Q: What surface does this minibinder cover on its target, an FHA domain-containing protein from a Chloroflexota bacterium? Here are the sequences.

Target: MDTFSTRHMDIQDSGSAMPDHLPPLESDQHILLVFTEQNQHIQFSLDHQMVLGRRCPDNSQPPDVDLATFGAYPAGVSRRHCVLRREAGKLIVMDLGSSNGTKVNDYRLTPHSPFQIVNGDALWLGRLQAWIYFKA

Starting binder: SESERIMAYALKGQIRKSKKEPKRIARVVKKNAGGMSKSTLKELVELIEKVYKGSKSKEIKELLKFLKKQ

In silico complex, binder last:
Amino acid sequence: MDTFSTRHMDIQDSGSAMPDHLPPLESDQHILLVFTEQNQHIQFSLDHQMVLGRRCPDNSQPPDVDLATFGAYPAGVSRRHCVLRREAGKLIVMDLGSSNGTKVNDYRLTPHSPFQIVNGDALWLGRLQAWIYFKA
Amino acid sequence: SESERIMAYALKGQIRKSKKEPKRIARVVKKNAGGMSKSTLKELVELIEKVYKGSKSKEIKELLKFLKKQ
């Protein structure tokens, strides 16, 4: 009756999978950024899109996620640096013409061009590095 | 703690991708090891030993020594 149609093959399928579970996210809509150089992390809810950047005192259009406490200013993060967007079950990043660019792993993004992120990617806003995790 | 688990998870991912960057990963792991439980540190040691099996890196040897003393 209780069949436990467990993913027995998940254990067998994890040849390339990490042995650890994803950290608990606050909800299925949350994105986790981990800043290992700063020994800090942040989660935020992402339904559709959110702008990442650095708040400025006189900025009338602040980012949705302010990265200032992670050393964003000296790392060259723009006030509105990139946008994260959910599209059809994917996580997309797009550089918003930032001064110092956006990278995913070793790939520098073309400004305004969407790029898909997968779990565990390194996201660079200028020189600020985060590792990104989310529930697809 | 949950923060410890989050950081450990990210570090493990970095360690798995780091074989060409032993100096960087040693610095990053040391930076984040403070406050971690002994069981978490043991998991990191085991992963580092697996990923860097046969490595002659001084930085990895020193990292393992540091972690094992925690």

A: It covers a patch of strands and their bordering loops. The binder's first helix lies across the target's L32, V34, H41, W131 and Y133 and reaches the loop from H21 to P24. Its second helix meets the target's T36, E37 and N39. All the structures here are computed models, and the binding outcomes are predictions drawn from them, not measurements.

Q: The first trial puts R16E into the binder's first helix. What happens?

A: Predicted binding is about the same. Neither arginine nor glutamate holds a steady target contact here, which may be why the charge reversal matters so little. The binder's L11 loses touch with the target's T36. The starting design remains the running best.

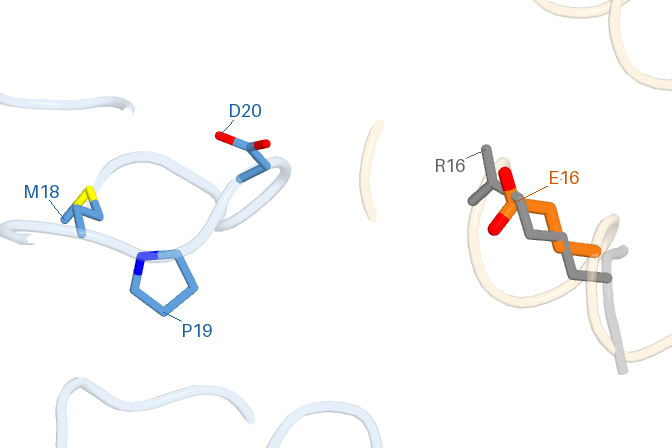
R16E near the target's M18, P19 and D20, with the old side chain gray, the new one orange and target residues blue. Here and below, any dashes link polar atoms that lie close in one sampled model; a bond that most other predictions lack is treated as absent in the text.

Q: What about Y9H, in the same helix?

A: It is predicted to be tolerated, with no clear gain. Tyrosine rests against the target's H21, L22, P23 and Y133. Histidine keeps those neighbors and adds a hydrogen bond to the H21 backbone, so a smaller ring seems to serve about equally well. Y9 stays.

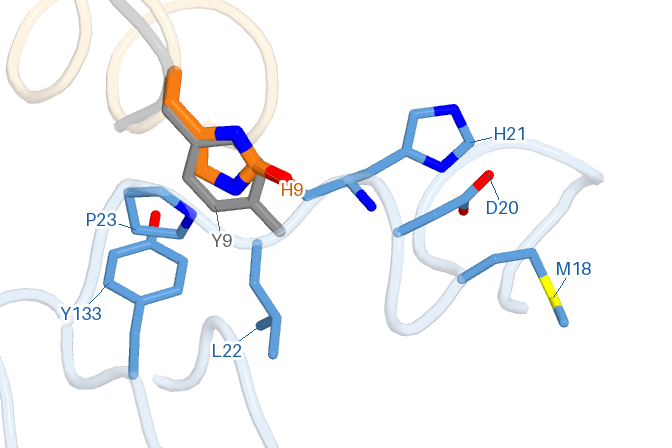
Y9H with the target's M18, D20, H21, L22, P23 and Y133.

Q: And K17R?

A: The score hardly moves, and the mutation is not kept. Both long, positive side chains donate a hydrogen bond to the backbone of the target's G120, so they appear interchangeable here.

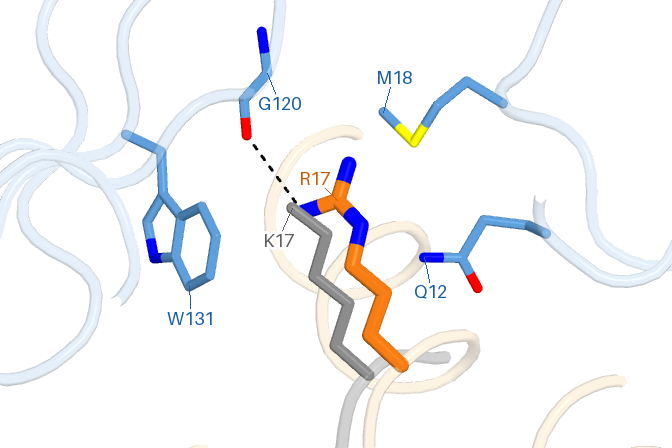
K17R with the target's Q12, M18, G120 and W131.

Q: How does R27Y, in the second helix, fare?

A: It is predicted to strengthen binding and becomes the running best. Arginine's salt bridge with the target's E37 gives way to a hydrogen bond from tyrosine. The binder also settles differently: its Y9 now touches the target's P24, while its E2 leaves P24 and its L11 and Q14 lose their contacts with T36. The benefit may come from this repositioning, since the exchange at E37 does not obviously explain it.

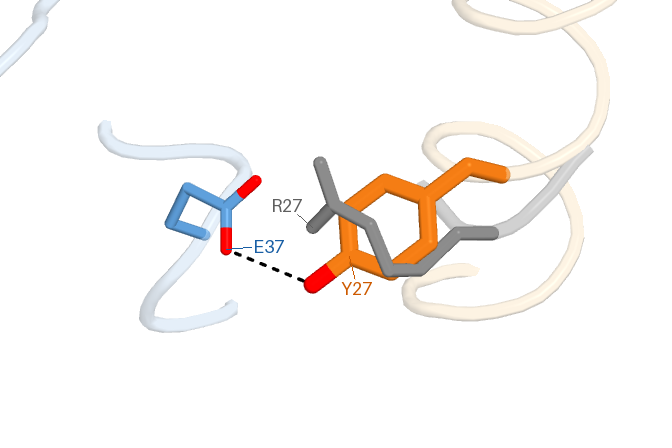
R27Y with the target's E37.

Q: With Y27 in place, what does G13N do in the first helix?

A: Predicted binding is stronger, so the running best now carries R27Y+G13N. Glycine makes no steady contact, whereas asparagine lies against the target's Y133 and hydrogen-bonds to it. The binder's Q14 also gains a hydrogen bond to Y133, and its N32 forms side-chain and backbone hydrogen bonds with the target's N39. An amide suits a tyrosine's polar hydroxyl, and the added contacts plausibly account for the gain.

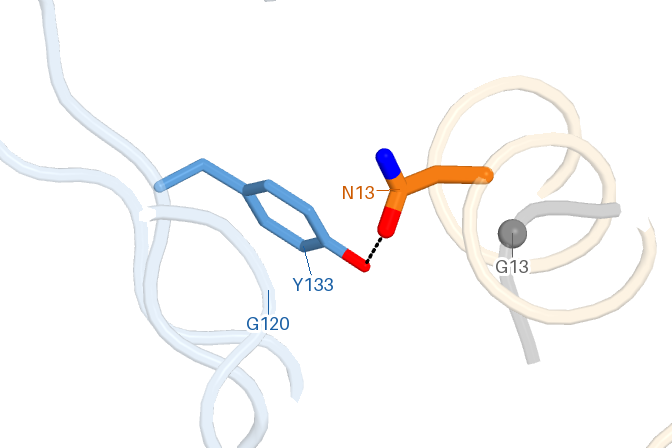
G13N with the target's G120 and Y133.

Q: What comes of A8L, also in the first helix?

A: It is level with the running best by the score and is left out. Neither alanine nor leucine steadily touches the target, so the extra hydrophobic bulk seems to have nothing to cover. Elsewhere, the binder's R16 meets the target's H21, while its N32 loses the hydrogen bonds to N39.

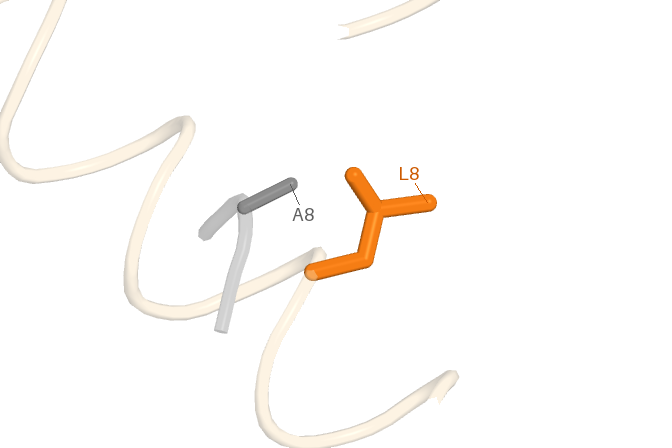
A8L, with no target residue near enough to be drawn.

Q: How about K31H, in the second helix?

A: It is predicted to be severely damaging and is discarded. Lysine lies along the target's E37 and forms a salt bridge with it. With histidine, the complex cannot be modeled reliably, so the new contacts are unknown. A shorter, mostly uncharged ring probably cannot reproduce lysine's fit to the glutamate.

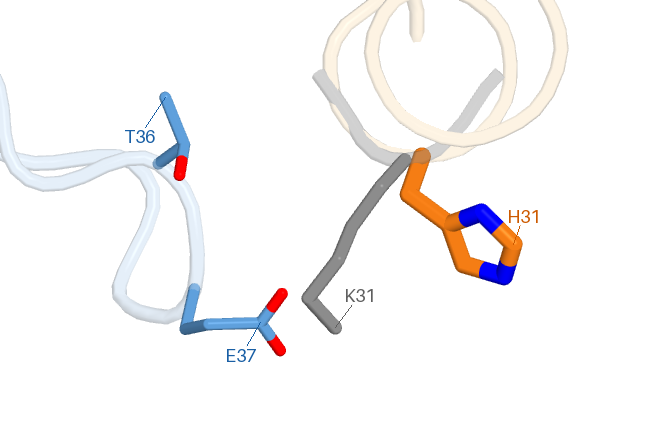
K31H overlaid on the earlier design's pose, with the target's T36 and E37.

Q: What if Y27R restores the original residue?

A: Predicted binding is essentially unchanged, and Y27 stays. Tyrosine's hydrogen bond and close contact with the target's E37 revert to a salt bridge, and the binder's N32 loses its hydrogen bonds to N39. Tyrosine's earlier advantage is not evident with N13 present, so a mutation's value can depend on the rest of the design.

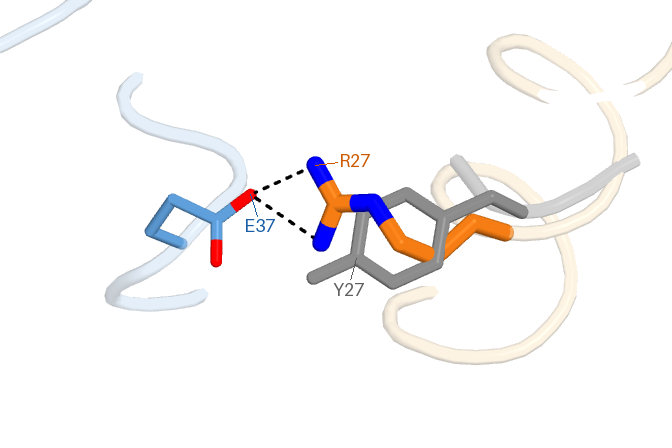
Y27R with the target's E37.

Q: Back in the first helix, what does Q14M give?

A: Predicted binding is much weaker, so glutamine is retained. It rests on the target's W131 and hydrogen-bonds to Y133 and the G120 backbone. Methionine keeps only the W131 contact, and the binder changes position. Its M7 and L11 reach the target's T36 and its R24 pairs with E37, but its I6 and Y9 leave P24, and its A10 leaves Y133. The amide's hydrogen bonds likely hold the helix in register, which a nonpolar side chain of similar length cannot do.

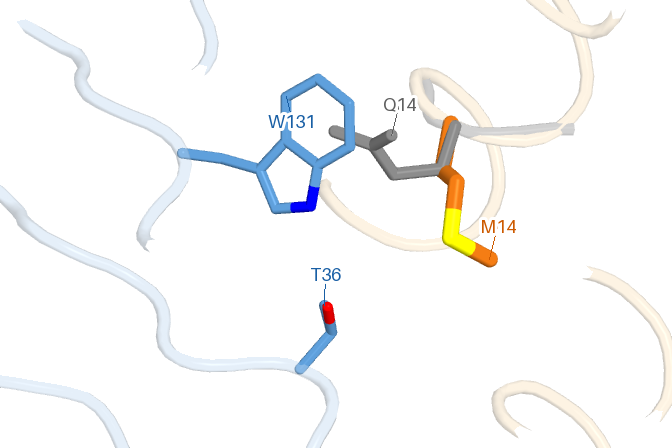
Q14M with the target's T36 and W131, the old binder overlaid on the new pose.

Q: And K31R, in the second helix?

A: It is far inferior by the score, and lysine remains. No trustworthy binding arrangement emerges to compare with lysine's salt bridge to the target's E37. Arginine keeps the positive charge, so charge alone is evidently not enough. Taken with the histidine result, this suggests that lysine's slim, flexible shape matters.

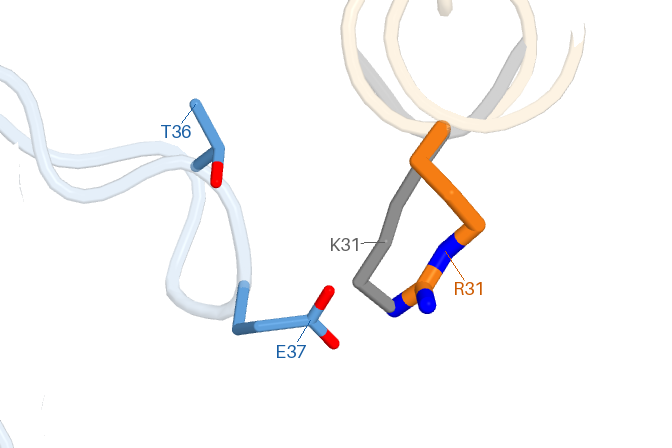
K31R overlaid on the earlier design's pose, with the target's T36 and E37.

Q: What is the result of M7N, in the first helix?

A: This mutation is predicted to weaken binding sharply and is dropped. Methionine lies against the target's V34 and N39, while the asparagine variant's placement is too uncertain to read. A short polar group probably cannot cover the nonpolar valine as methionine does.

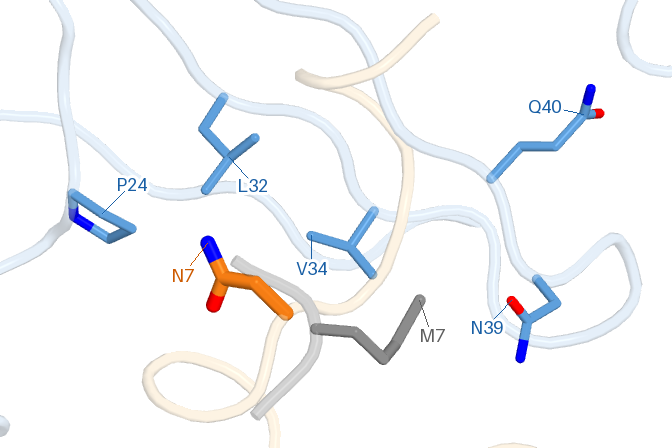
M7N overlaid on the earlier design's pose, with the target's P24, L32, V34, N39 and Q40.

Q: One helical turn along, how does A10I do?

A: Predicted binding is far weaker, so alanine stays. It nestles among the target's V34, W131 and Y133, with its backbone hydrogen-bonded to Y133. Isoleucine yields no dependable model of the complex. Although it is hydrophobic, its branched side chain likely needs more room than this spot offers.

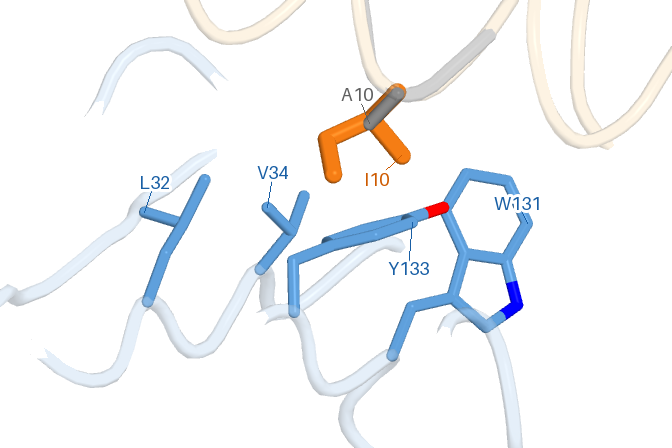
A10I overlaid on the earlier design's pose, with the target's L32, V34, W131 and Y133.

Q: What about R5Y, near the start of that helix?

A: It is predicted to be neutral and is not adopted. Arginine only grazes the target's P24, and tyrosine makes fuller contact, as aromatic rings often do with proline. The binder's N32 meanwhile loses its backbone hydrogen bond to the target's N39. An added contact need not bring an overall gain.

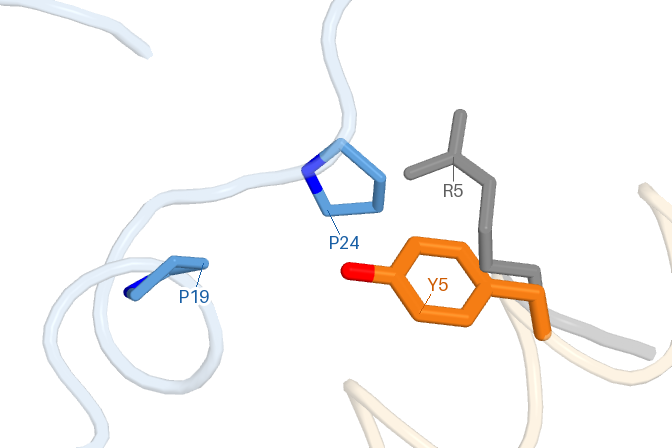
R5Y with the target's P19 and P24.

Q: And I6D, next door?

A: The mutation is predicted to be highly damaging and is rejected. Isoleucine fits against the target's P24, L32 and H41, whereas with aspartate the binder has no reliable placement. Putting a charge into this largely nonpolar patch would cost it contact with water and remove hydrophobic packing, a likely reason for the drop.

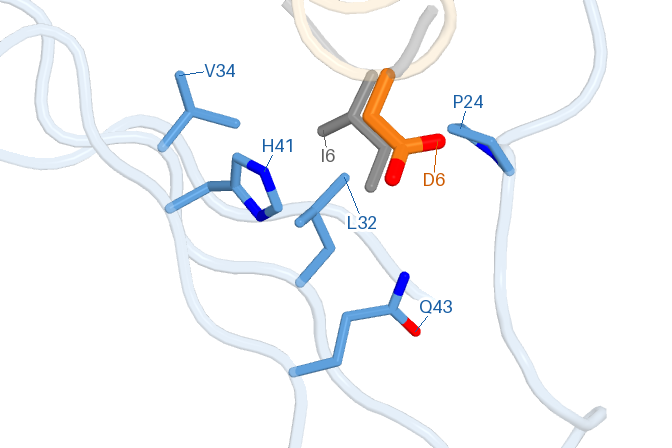
I6D overlaid on the earlier design's pose, with the target's P24, L32, V34, H41 and Q43.

Q: How does A10W compare with the running best?

A: It is greatly inferior by the score and is set aside. Alanine's snug fit among the target's V34, W131 and Y133 gives way to a complex too uncertain to interpret. Isoleucine and tryptophan differ in shape but both exceed alanine in size, which points to a lack of space.

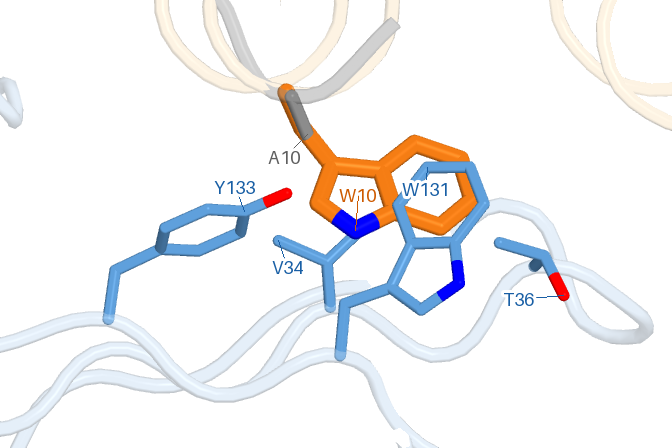
A10W overlaid on the earlier design's pose, with the target's V34, T36, W131 and Y133.

Q: What does L11A do at the neighboring position?

A: It is predicted to weaken binding greatly, so leucine is kept. Leucine leans on the target's W131, while alanine makes no steady contact. The binder's A10 and V28 also lose W131, and its N32 loses the backbone hydrogen bond to N39. A new hydrogen bond from the binder's Y9 to the target's N119 does not compensate. Leucine appears to support a whole hydrophobic cluster around the tryptophan.

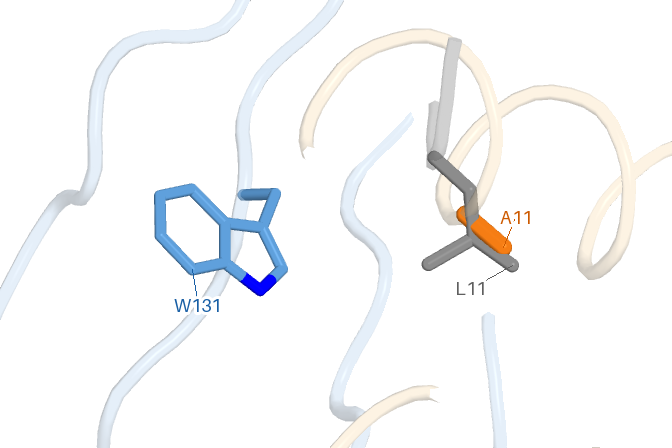
L11A with the target's W131.

Q: Which design is best overall?

A: The one carrying R27Y+G13N. Its predicted binding is much stronger than the starting design's, and its interface is modeled with confidence.

Final binder: SESERIMAYALKNQIRKSKKEPKRIAYVVKKNAGGMSKSTLKELVELIEKVYKGSKSKEIKELLKFLKKQ

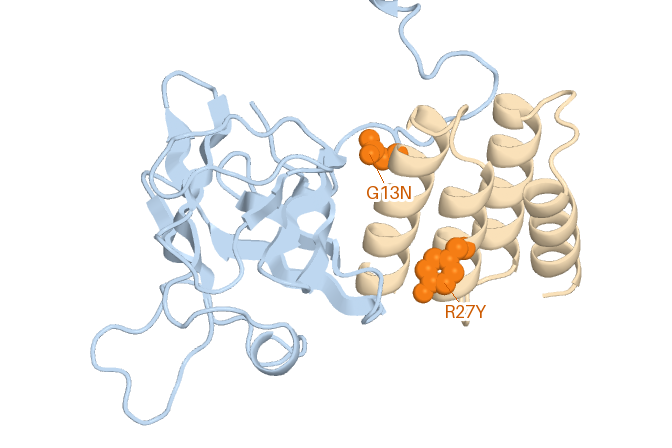
The whole final complex, with the target pale blue, the binder pale orange and the side chains that differ from the start as orange spheres.

Q: So what does this target want from a binder?

A: The predictions favor a hydrophobic face on the binder's first helix, with closely matched sizes: I6 against the target's P24, L32 and H41, M7 against V34, a small A10 among V34, W131 and Y133, and L11 on W131. Beside that face they favor amides, with N13 and Q14 hydrogen-bonding to the target's Y133 and Q14 also to the G120 backbone. On the second helix, they favor lysine at position 31 for the target's E37.

There is more freedom at binder position 27, where tyrosine or arginine serves once N13 is present, at 9, which takes either ring tried, and at 17, which takes either long positive side chain. Positions 5, 8 and 16 tolerate the replacements tried, though R16 pairs with the target's D20 in the final model, a contact absent when glutamate is tried. The predictions argue against a charge at 6, a short polar residue at 7, bulk at 10, trimming 11, removing the amide at 14, and histidine or even arginine at 31.